Interviewer: What is the target, and where does the binder sit on it?

Designer: It is a cell-wall binding lipoprotein from Pseudogracilibacillus auburnensis, or possibly one domain of it. The site is mostly helical, with hydrophobic side chains among many acidic ones.

Interviewer: The target sequence is: MRKKYIFRISLIFLLCMLSACSKGVGGKSKPEYEEINSAFIENVQAPLEELILTLDEIEIEFINESISEEEAIDKHSKEVNSFIKEKSEFIKNYPKLKTKEGENYFDMIVSGYDISFEALTIVDEYFDKNITNTLDDKHIEEIETTFEPMENELNEILEQLEDVHEQVFVDYDIDLERIYFLE

The starting design, a 69-residue minibinder, is: MKRSFFEYLYFKIKLIKKENIKFYKAVLKKINGDEDEDEDEDEDKEIIEKYKKKDPFLYEVALEIAKRQ

A model of the two together, with the target as the first chain:
């Protein structure tokens, strides 16, 4: 009992010292996890949620005949394309990461958002057909078969992110905010 | 039961098909609280109840969108 307790305390102090040395050596994964998480929540996730509301508003405006067919198609396409362009530039221009763990976390998040952006592009493509009443049952089946593998891949990424967030909590006692890509 | 994002997008695409527009309008009026007289109120209730049974996921997505407005 006493020897086991003393051994555990020594291990805890050793882990703390290793963590402190990692922080002092310039390649620190803890602050990179926090910085990446906050940056994507603020600059991608929150704006993506706002985009969905905006697209719903455009749809409702068309349904209520407040805008024409041509206006609805143009507004919807502009919103989707400018969002994807802006967020792709944010990702491309992201500062160089210092740790392998930070690079892996960043790449995992980007992979999830790349799928989300592709889904938005597909929604915009079929919005045009839907508005012009040229969307048939074959097109609906194509959307289903296209979305199924995309959803499966996104769910795998979500599981990986949850595993990373759990490990970060164990390693650093920080509770990263969930990234859910549009759940 | 939680709907995935892809299921949401799929049913959102379905909502604006010509055959579903009357239903979608009825849901939007019910949730957004139209204070003006609405001669179609009984017809709106009937179509909403039909969709609750016929296509419950489409009904749920319509409600979700309407509540966000």
């Amino acid at each position: 009992m006493r020897k086991k307790y003393i051994f555990r305390i020594s291990l805890i102090f050793l882990l703390c010292m290793l963590s402190a040395c990692s922080k002092g050596v310039g390649g620190k994964s803890k602050p990179e996890y926090e910085e990446i998480n906050s940056a994507f929540i603020e600059n991608v996730q929150a704006p993506l949620e706002e985009l969905i509301l905006t697209l719903d508003e455009i749809e409702i405006e068309f349904i209520n005949e407040s805008i024409s067919e041509e206006e609805a198609i143009d507004k919807h396409s502009k919103e989707v394309n400018s969002f994807i362009k802006e967020k792709s530039e944010f990702i491309k221009n992201y500062p160089k990461l210092k740790t392998k763990e930070g690079e892996n976390y960043f790449d995992m998040i980007v992979s999830g958002y790349d799928i989300s952006f592709e889904a938005l592009t597909i929604v915009d493509e079929y919005f045009d057909k839907n508005i012009t009443n040229t969307l048939d049952d074959k097109h609906i089946e194509e959307i289903e078969t296209t979305f199924e593998p995309m959803e499966n891949e996104l769910n795998e990424i979500l599981e990986q992110l949850e595993d990373v967030h759990e490990q970060v909590f164990v390693d650093y006692d920080i509770d990263l905010e969930r990234i859910y890509f549009l759940e | 039961m939680k709907r995935s994002f892809f299921e949401y997008l799929y049913f959102k695409i379905k909502l604006i098909k010509k055959e579903n527009i009357k239903f979608y309008k009825a849901v939007l009026k019910k949730i957004n609280g139209d204070e003006d007289e609405d001669e179609d109120e009984d017809e709106d209730k009937e179509i909403i109840e039909k969709y609750k049974k016929k296509d419950p996921f489409l009904y749920e997505v319509a409600l979700e969108i309407a509540k966000r407005q």

How is each step judged?

Designer: Against the parent sequence, meaning the best design so far. Structures and binding changes alike come from a prediction model's assessment of each variant, not from measurement.

Interviewer: How does the binder edit F6Y fare against the starting design?

Designer: It is predicted to fare far worse. F6, in the binder's first helix, nestles among target I115, A119, F147, M150, E151 and L154. A hydroxyl may be unwelcome in that largely nonpolar patch, but the variant has no reliable placement to confirm this.

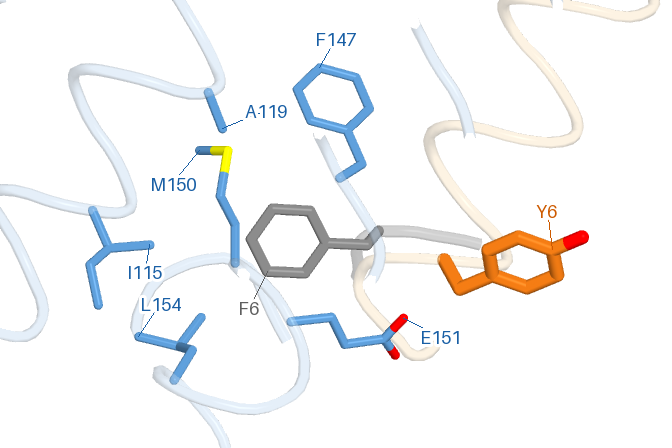
F6Y beside target A119, F147, M150 and L154, with the old side chain gray, the new one orange and target residues blue. These views use one predicted model apiece and draw its polar contacts as dashes; the text goes by what most predictions agree on, which may be fewer bonds.

Interviewer: Will the target be bound less tightly after L28I/I65N?

Designer: Yes, much less tightly, by prediction. Binder L28 rests on target I60, and binder I65 on target D56. Both replacements are less inclined to form helices, which might unsettle these supports. The variant's position is uncertain, and neither edit can be blamed alone.

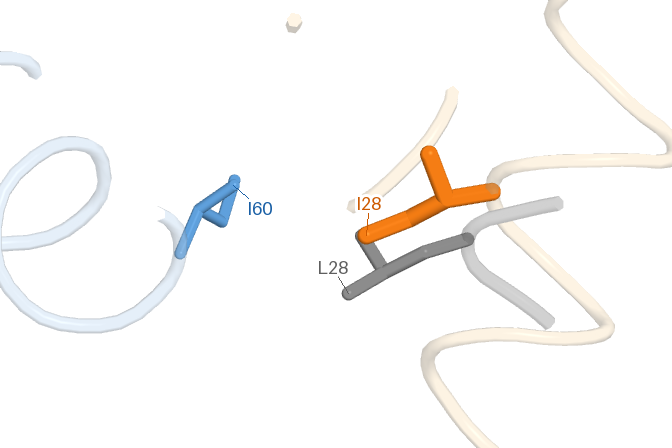
L28I beside target I60.

Interviewer: Following Y8K/K14Y, how does the binder compare with the parent sequence?

Designer: Its predicted binding is far worse. Binder Y8 lies against target I52 and hydrogen-bonds to D56, while binder K14 only grazes target I140. Losing the Y8 ring is a plausible cause, but the edits come together and no dependable complex emerges.

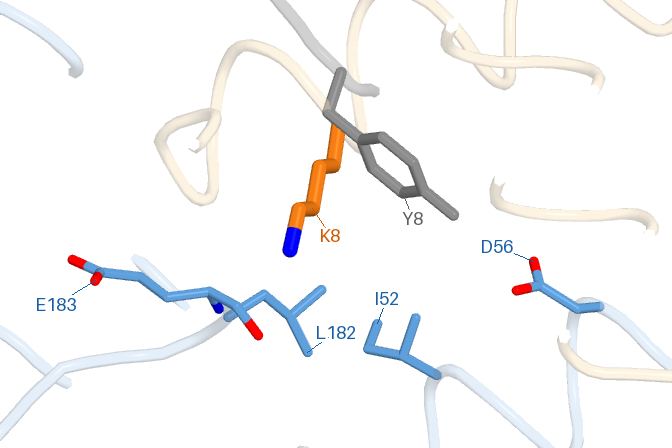
Y8K with target I52, D56, L182 and E183.

Interviewer: Does L9N/K25T favor or disfavor binding?

Designer: It strongly disfavors binding in the model. Binder L9 meets target V123 and F147, and binder K25 leans on target I63. Burying a polar asparagine could be costly, though threonine may contribute too. The new contacts cannot be assigned.

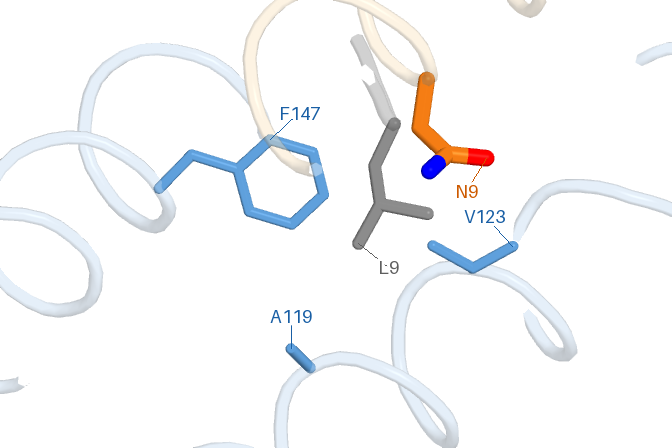
L9N with target A119, V123 and F147.

Interviewer: How does K25H fare on its own?

Designer: Far worse, the prediction says. Lysine's long, flexible chain may lie across target I63 in a way that a shorter ring cannot. That one contact hardly explains so large a drop, and the variant is not placed with confidence.

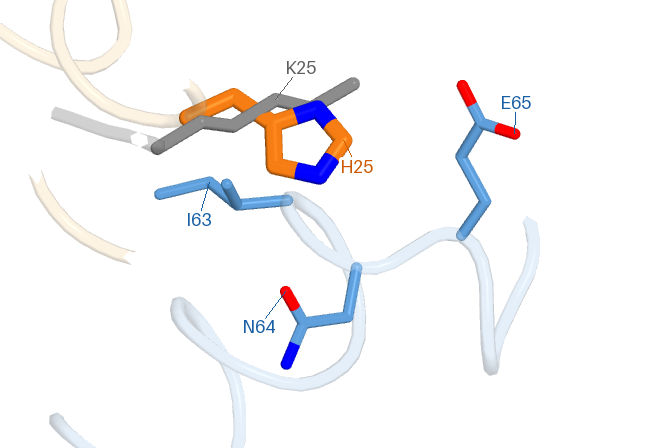
K25H near target I63, N64 and E65.

Interviewer: Will I16Y loosen the hold on the target?

Designer: Yes, a looser hold is predicted. Binder I16 touches target E59, I63, F127 and N130. Tyrosine adds a hydrogen bond to E59 and keeps I63, but leaves F127 and N130. The bond apparently does not repay the lost packing.

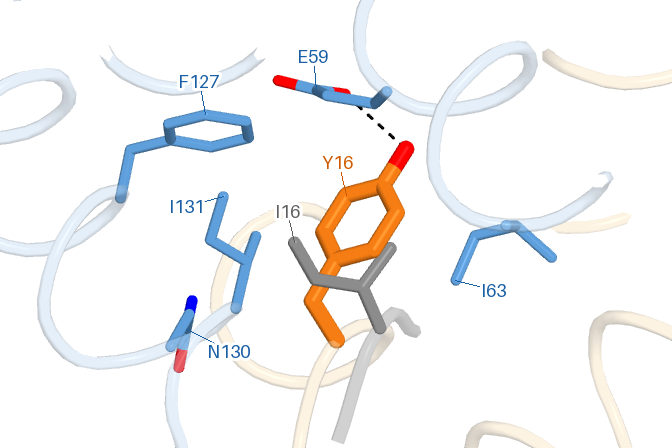
I16Y among target E59, I63, F127 and N130.

Interviewer: After K14E, how does binding compare?

Designer: It is predicted to be comparable, so the starting design remains the parent sequence. Either side chain merely brushes target I140. Binder K17 loses its salt bridge to target D137, and binder I16 its contact with target I63, suggesting that neither is essential.

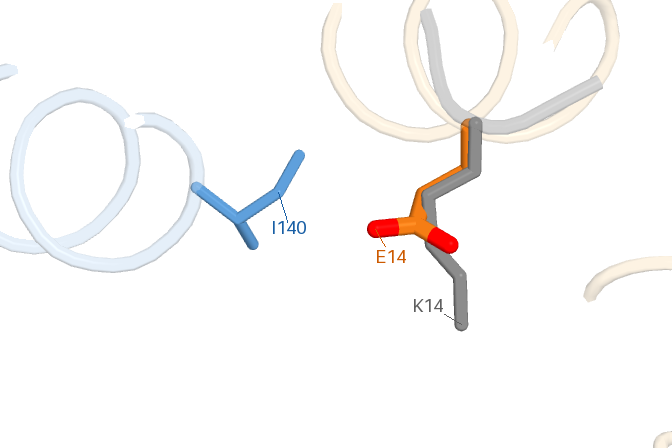
K14E beside target I140.

Interviewer: Comment on whether I16L favors binding.

Designer: It favors predicted binding, and I16L joins the parent sequence. Leucine meets the same target residues, E59, I63, F127 and N130, so the contacts do not explain the gain. Its branching, farther from the backbone, may suit the helix or the local shape better.

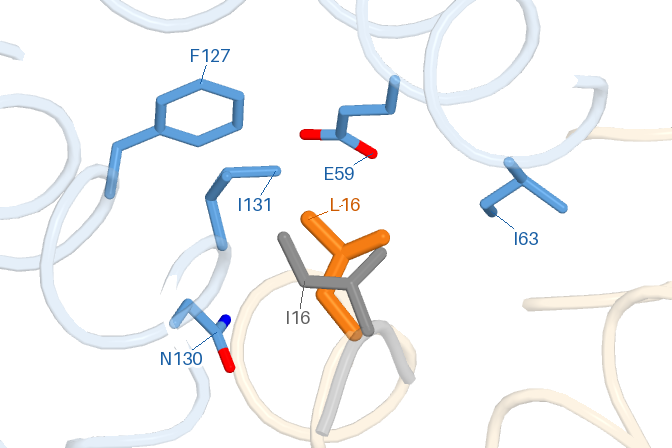
I16L among target E59, I63, F127 and N130.

Interviewer: How does F6K/L28F fare against this new parent sequence?

Designer: Far worse in the prediction, with no trustworthy arrangement of the complex. Lysine brings a charge to where F6 meets target F147, M150 and L154, and phenylalanine adds bulk where L28 meets target I60. Either could be responsible.

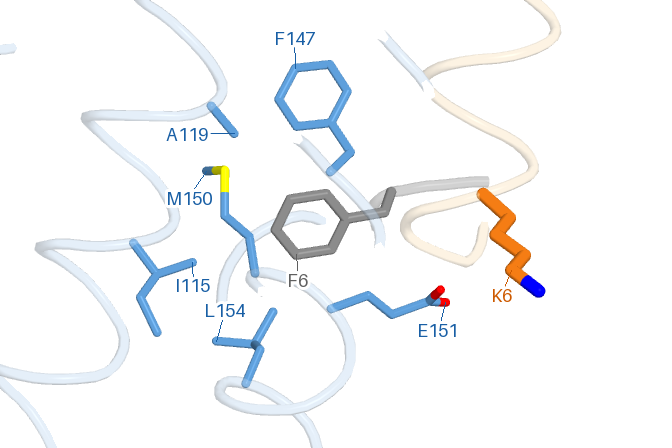
F6K with target F147, M150, E151 and L154.

Interviewer: With L16 in place, will F6Y make binding less tight?

Designer: Yes, it is expected to be less tight, though the drop is smaller than before. Tyrosine keeps target F147, M150 and E151 but loses I115, A119 and L154. That fits the idea of a hydroxyl avoiding nonpolar surroundings.

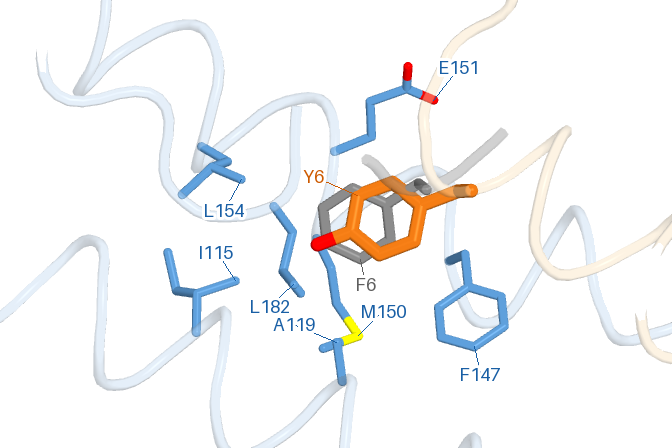
F6Y with target I115, A119, F147, M150, E151 and L154.

Interviewer: Following L16S, how does the binder compare?

Designer: Its computed binding is far worse. Serine is small and polar, and probably cannot fill the space leucine occupies between target I63 and F127. Where this variant would sit is unclear.

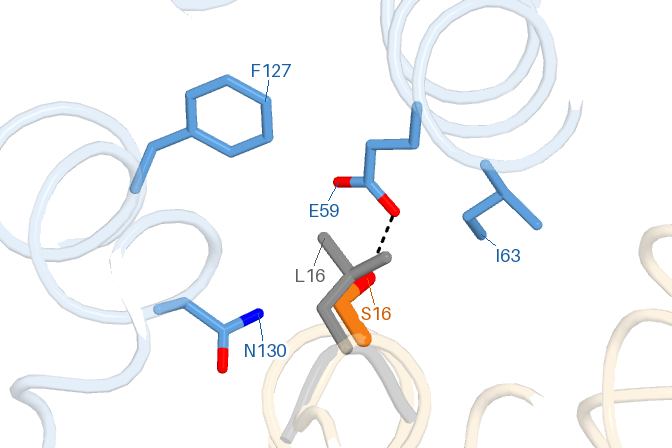
L16S among target E59, I63, F127 and N130.

Interviewer: Does Y24M help or hinder binding?

Designer: It is predicted to hinder it. Both side chains reach target I63 from the binder's second helix, but other contacts shift. Binder K25 gains a salt bridge to target E65, and binder I65 reaches target I60. Meanwhile binder F5 loses target S116 and L120, and binder Y8 loses target I52. The ring may help keep the whole binder seated.

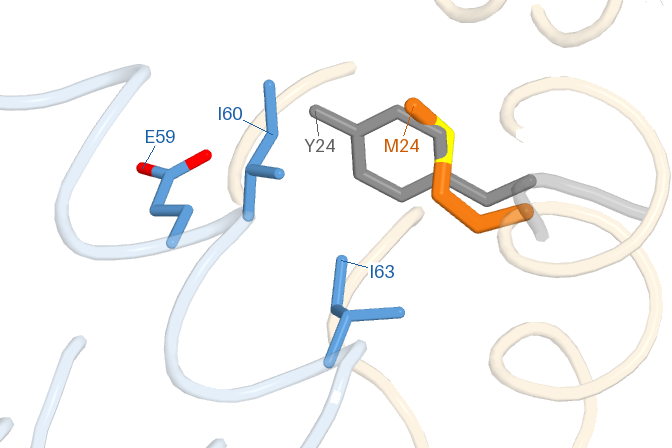
Y24M near target E59, I60 and I63.

Interviewer: How does F6I fare?

Designer: Better, by prediction, and it is carried forward. Isoleucine covers less of the target than phenylalanine, retaining F147, E151 and L154. However, binder F5 gains target I52, binder E7 gains target E151, and binder L9 trades target F147 for L120. A smaller hydrophobic residue may let its neighbors settle more closely.

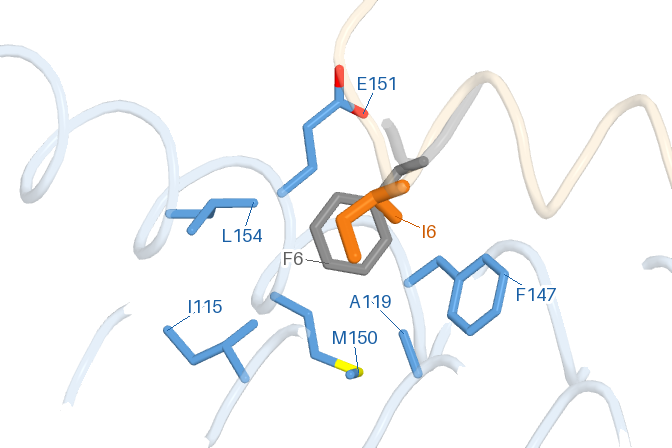
F6I with target F147, M150, E151 and L154.

Interviewer: Will the target be held less tightly after R3F/Y10F?

Designer: No, more tightly in the model, and both edits enter the parent sequence. Binder Y10 touches target E144 and F147 and hydrogen-bonds to E144. Phenylalanine gives up that bond but adds I140 and I143, nonpolar partners suited to a bare ring. Binder R3 has no stable contact, and F3 only skims target L182.

Elsewhere, binder K25 gains a hydrogen bond to the backbone of target I63, binder L16 loses contact with that residue, and binder R68 loses its salt bridge to target D56. Position 10 looks the likelier contributor, but nothing isolates it.

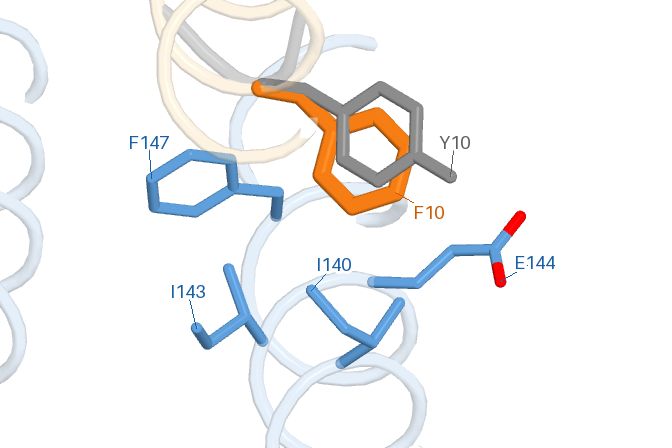
Y10F among target I140, I143, E144 and F147.

Interviewer: With I13F, how does binding compare?

Designer: It is modelled as comparable, so the edit is not kept. Phenylalanine preserves the contacts with target V123 and I143 and the backbone hydrogen bond to N130, and spreads onto Y126, L135 and I140. Among other shifts, binder L9 loses target V123, binder L16 loses target N130, and binder K2 nears the like-charged target R178. Gains and losses may cancel.

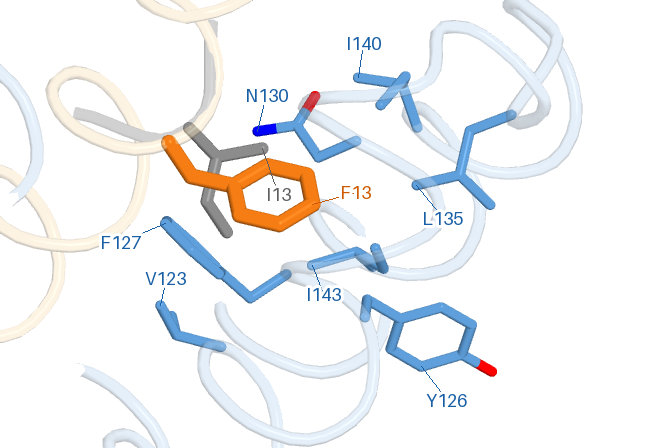
I13F with target V123, Y126, N130, L135, I140 and I143.

Interviewer: Does L28Q/E64K favor or disfavor binding?

Designer: It is predicted to do neither, and the parent sequence stands. Glutamine still lies on target I60, perhaps using its methylene groups in leucine's place. Binder position 64 goes from no lasting contact to a glancing one with target E183. Binder Y24 gains a hydrogen bond to target E59 and contact with I60, without evident net benefit.

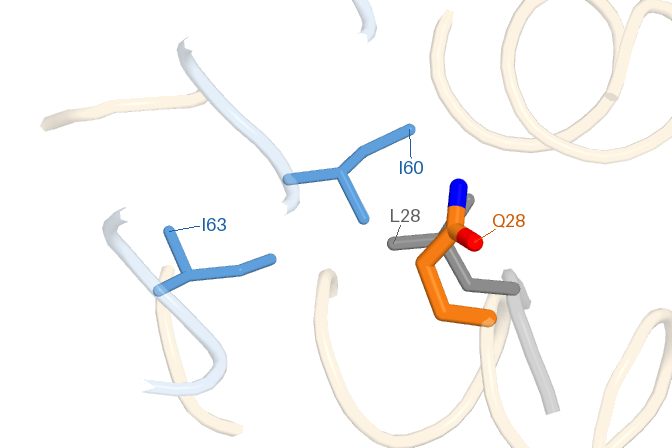
L28Q beside target I60 and I63.

Interviewer: How does F5A fare against the parent sequence?

Designer: Its predicted binding is worse. Binder F5 now sits among target L48, I52, S116, L120 and F181, whereas alanine reaches only L182. Binder Y8 also loses target I52 and L182, and binder L9 loses target L120. New contacts elsewhere seem not to compensate for vacating this hydrophobic pocket.

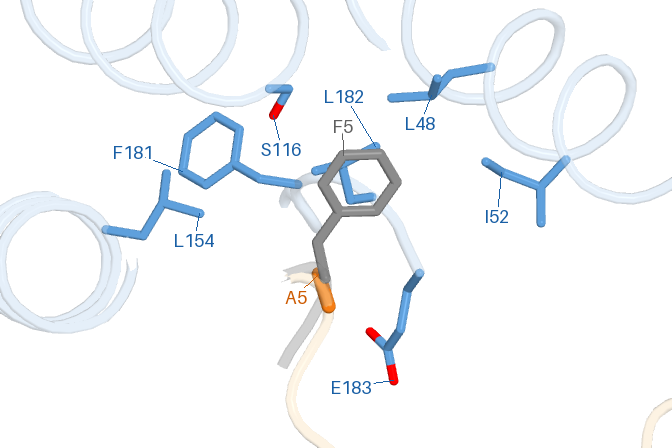
F5A with target L48, I52, S116, F181 and L182.

Interviewer: Will F5Y/I65M weaken binding?

Designer: Yes, greatly, according to the prediction. Tyrosine hydrogen-bonds to the backbone of target S116 and trades I52 for L154, while methionine keeps isoleucine's contact with target D56. Binder I6 loses target L154, binder L9 loses target L120, and binder K25 loses its hydrogen bond to target I63. Accommodating the hydroxyl may displace the first helix, although I65M could share the blame.

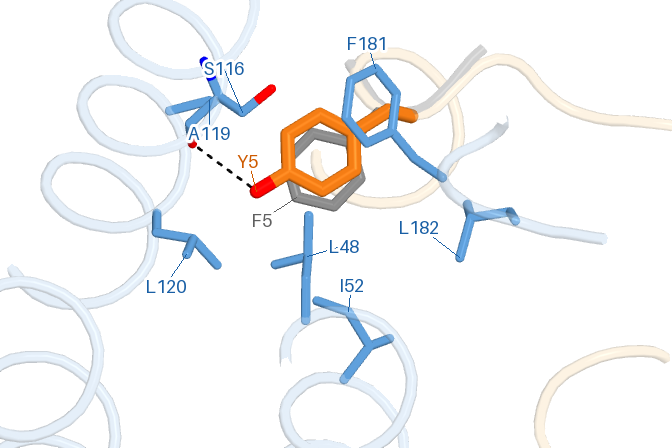
F5Y with target L48, I52, S116, L120 and F181.

Interviewer: Which design comes out best overall?

Designer: The one carrying R3F/F6I/Y10F/I16L. It is predicted to bind far better than the start, with a confidently modelled interface. Its sequence is: MKFSFIEYLFFKIKLLKKENIKFYKAVLKKINGDEDEDEDEDEDKEIIEKYKKKDPFLYEVALEIAKRQ

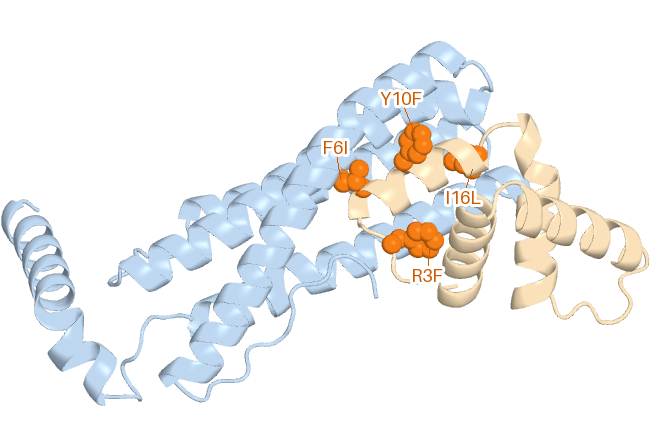
The final complex, with the target pale blue, the binder pale orange and the side chains changed by R3F/F6I/Y10F/I16L as orange spheres.

Interviewer: What does this target want from a binder?

Designer: The predictions favor a hydrophobic face on the first helix, with side chains sized to fit. Binder F5 fills the pocket by target L48, I52 and L120, and the smaller I6 lies against target F147 and L154. Binder L9 and I13 cover target V123, F10 reaches target I140 and I143, and L16 meets target F127. Extra bulk at position 13 brings no clear gain.

Along the edges, binder Y8, K12 and K17 offer polar or positive partners to target D56, E59 and D137, though the K17 salt bridge appears dispensable. Over target I63, the predictions favor keeping binder Y24 and K25. Binder positions 14, 28 and 64 tolerate at least some change.

They disfavor tyrosine at 6 or 16, very small residues at 5 or 16, methionine at 24 and histidine at 25. Tyrosine at 5, lysine at 6 or 8 and asparagine at 9 are suspect too, though seen only in paired edits. Above all, they argue against giving up hydrophobic packing to gain a hydrogen bond or salt bridge.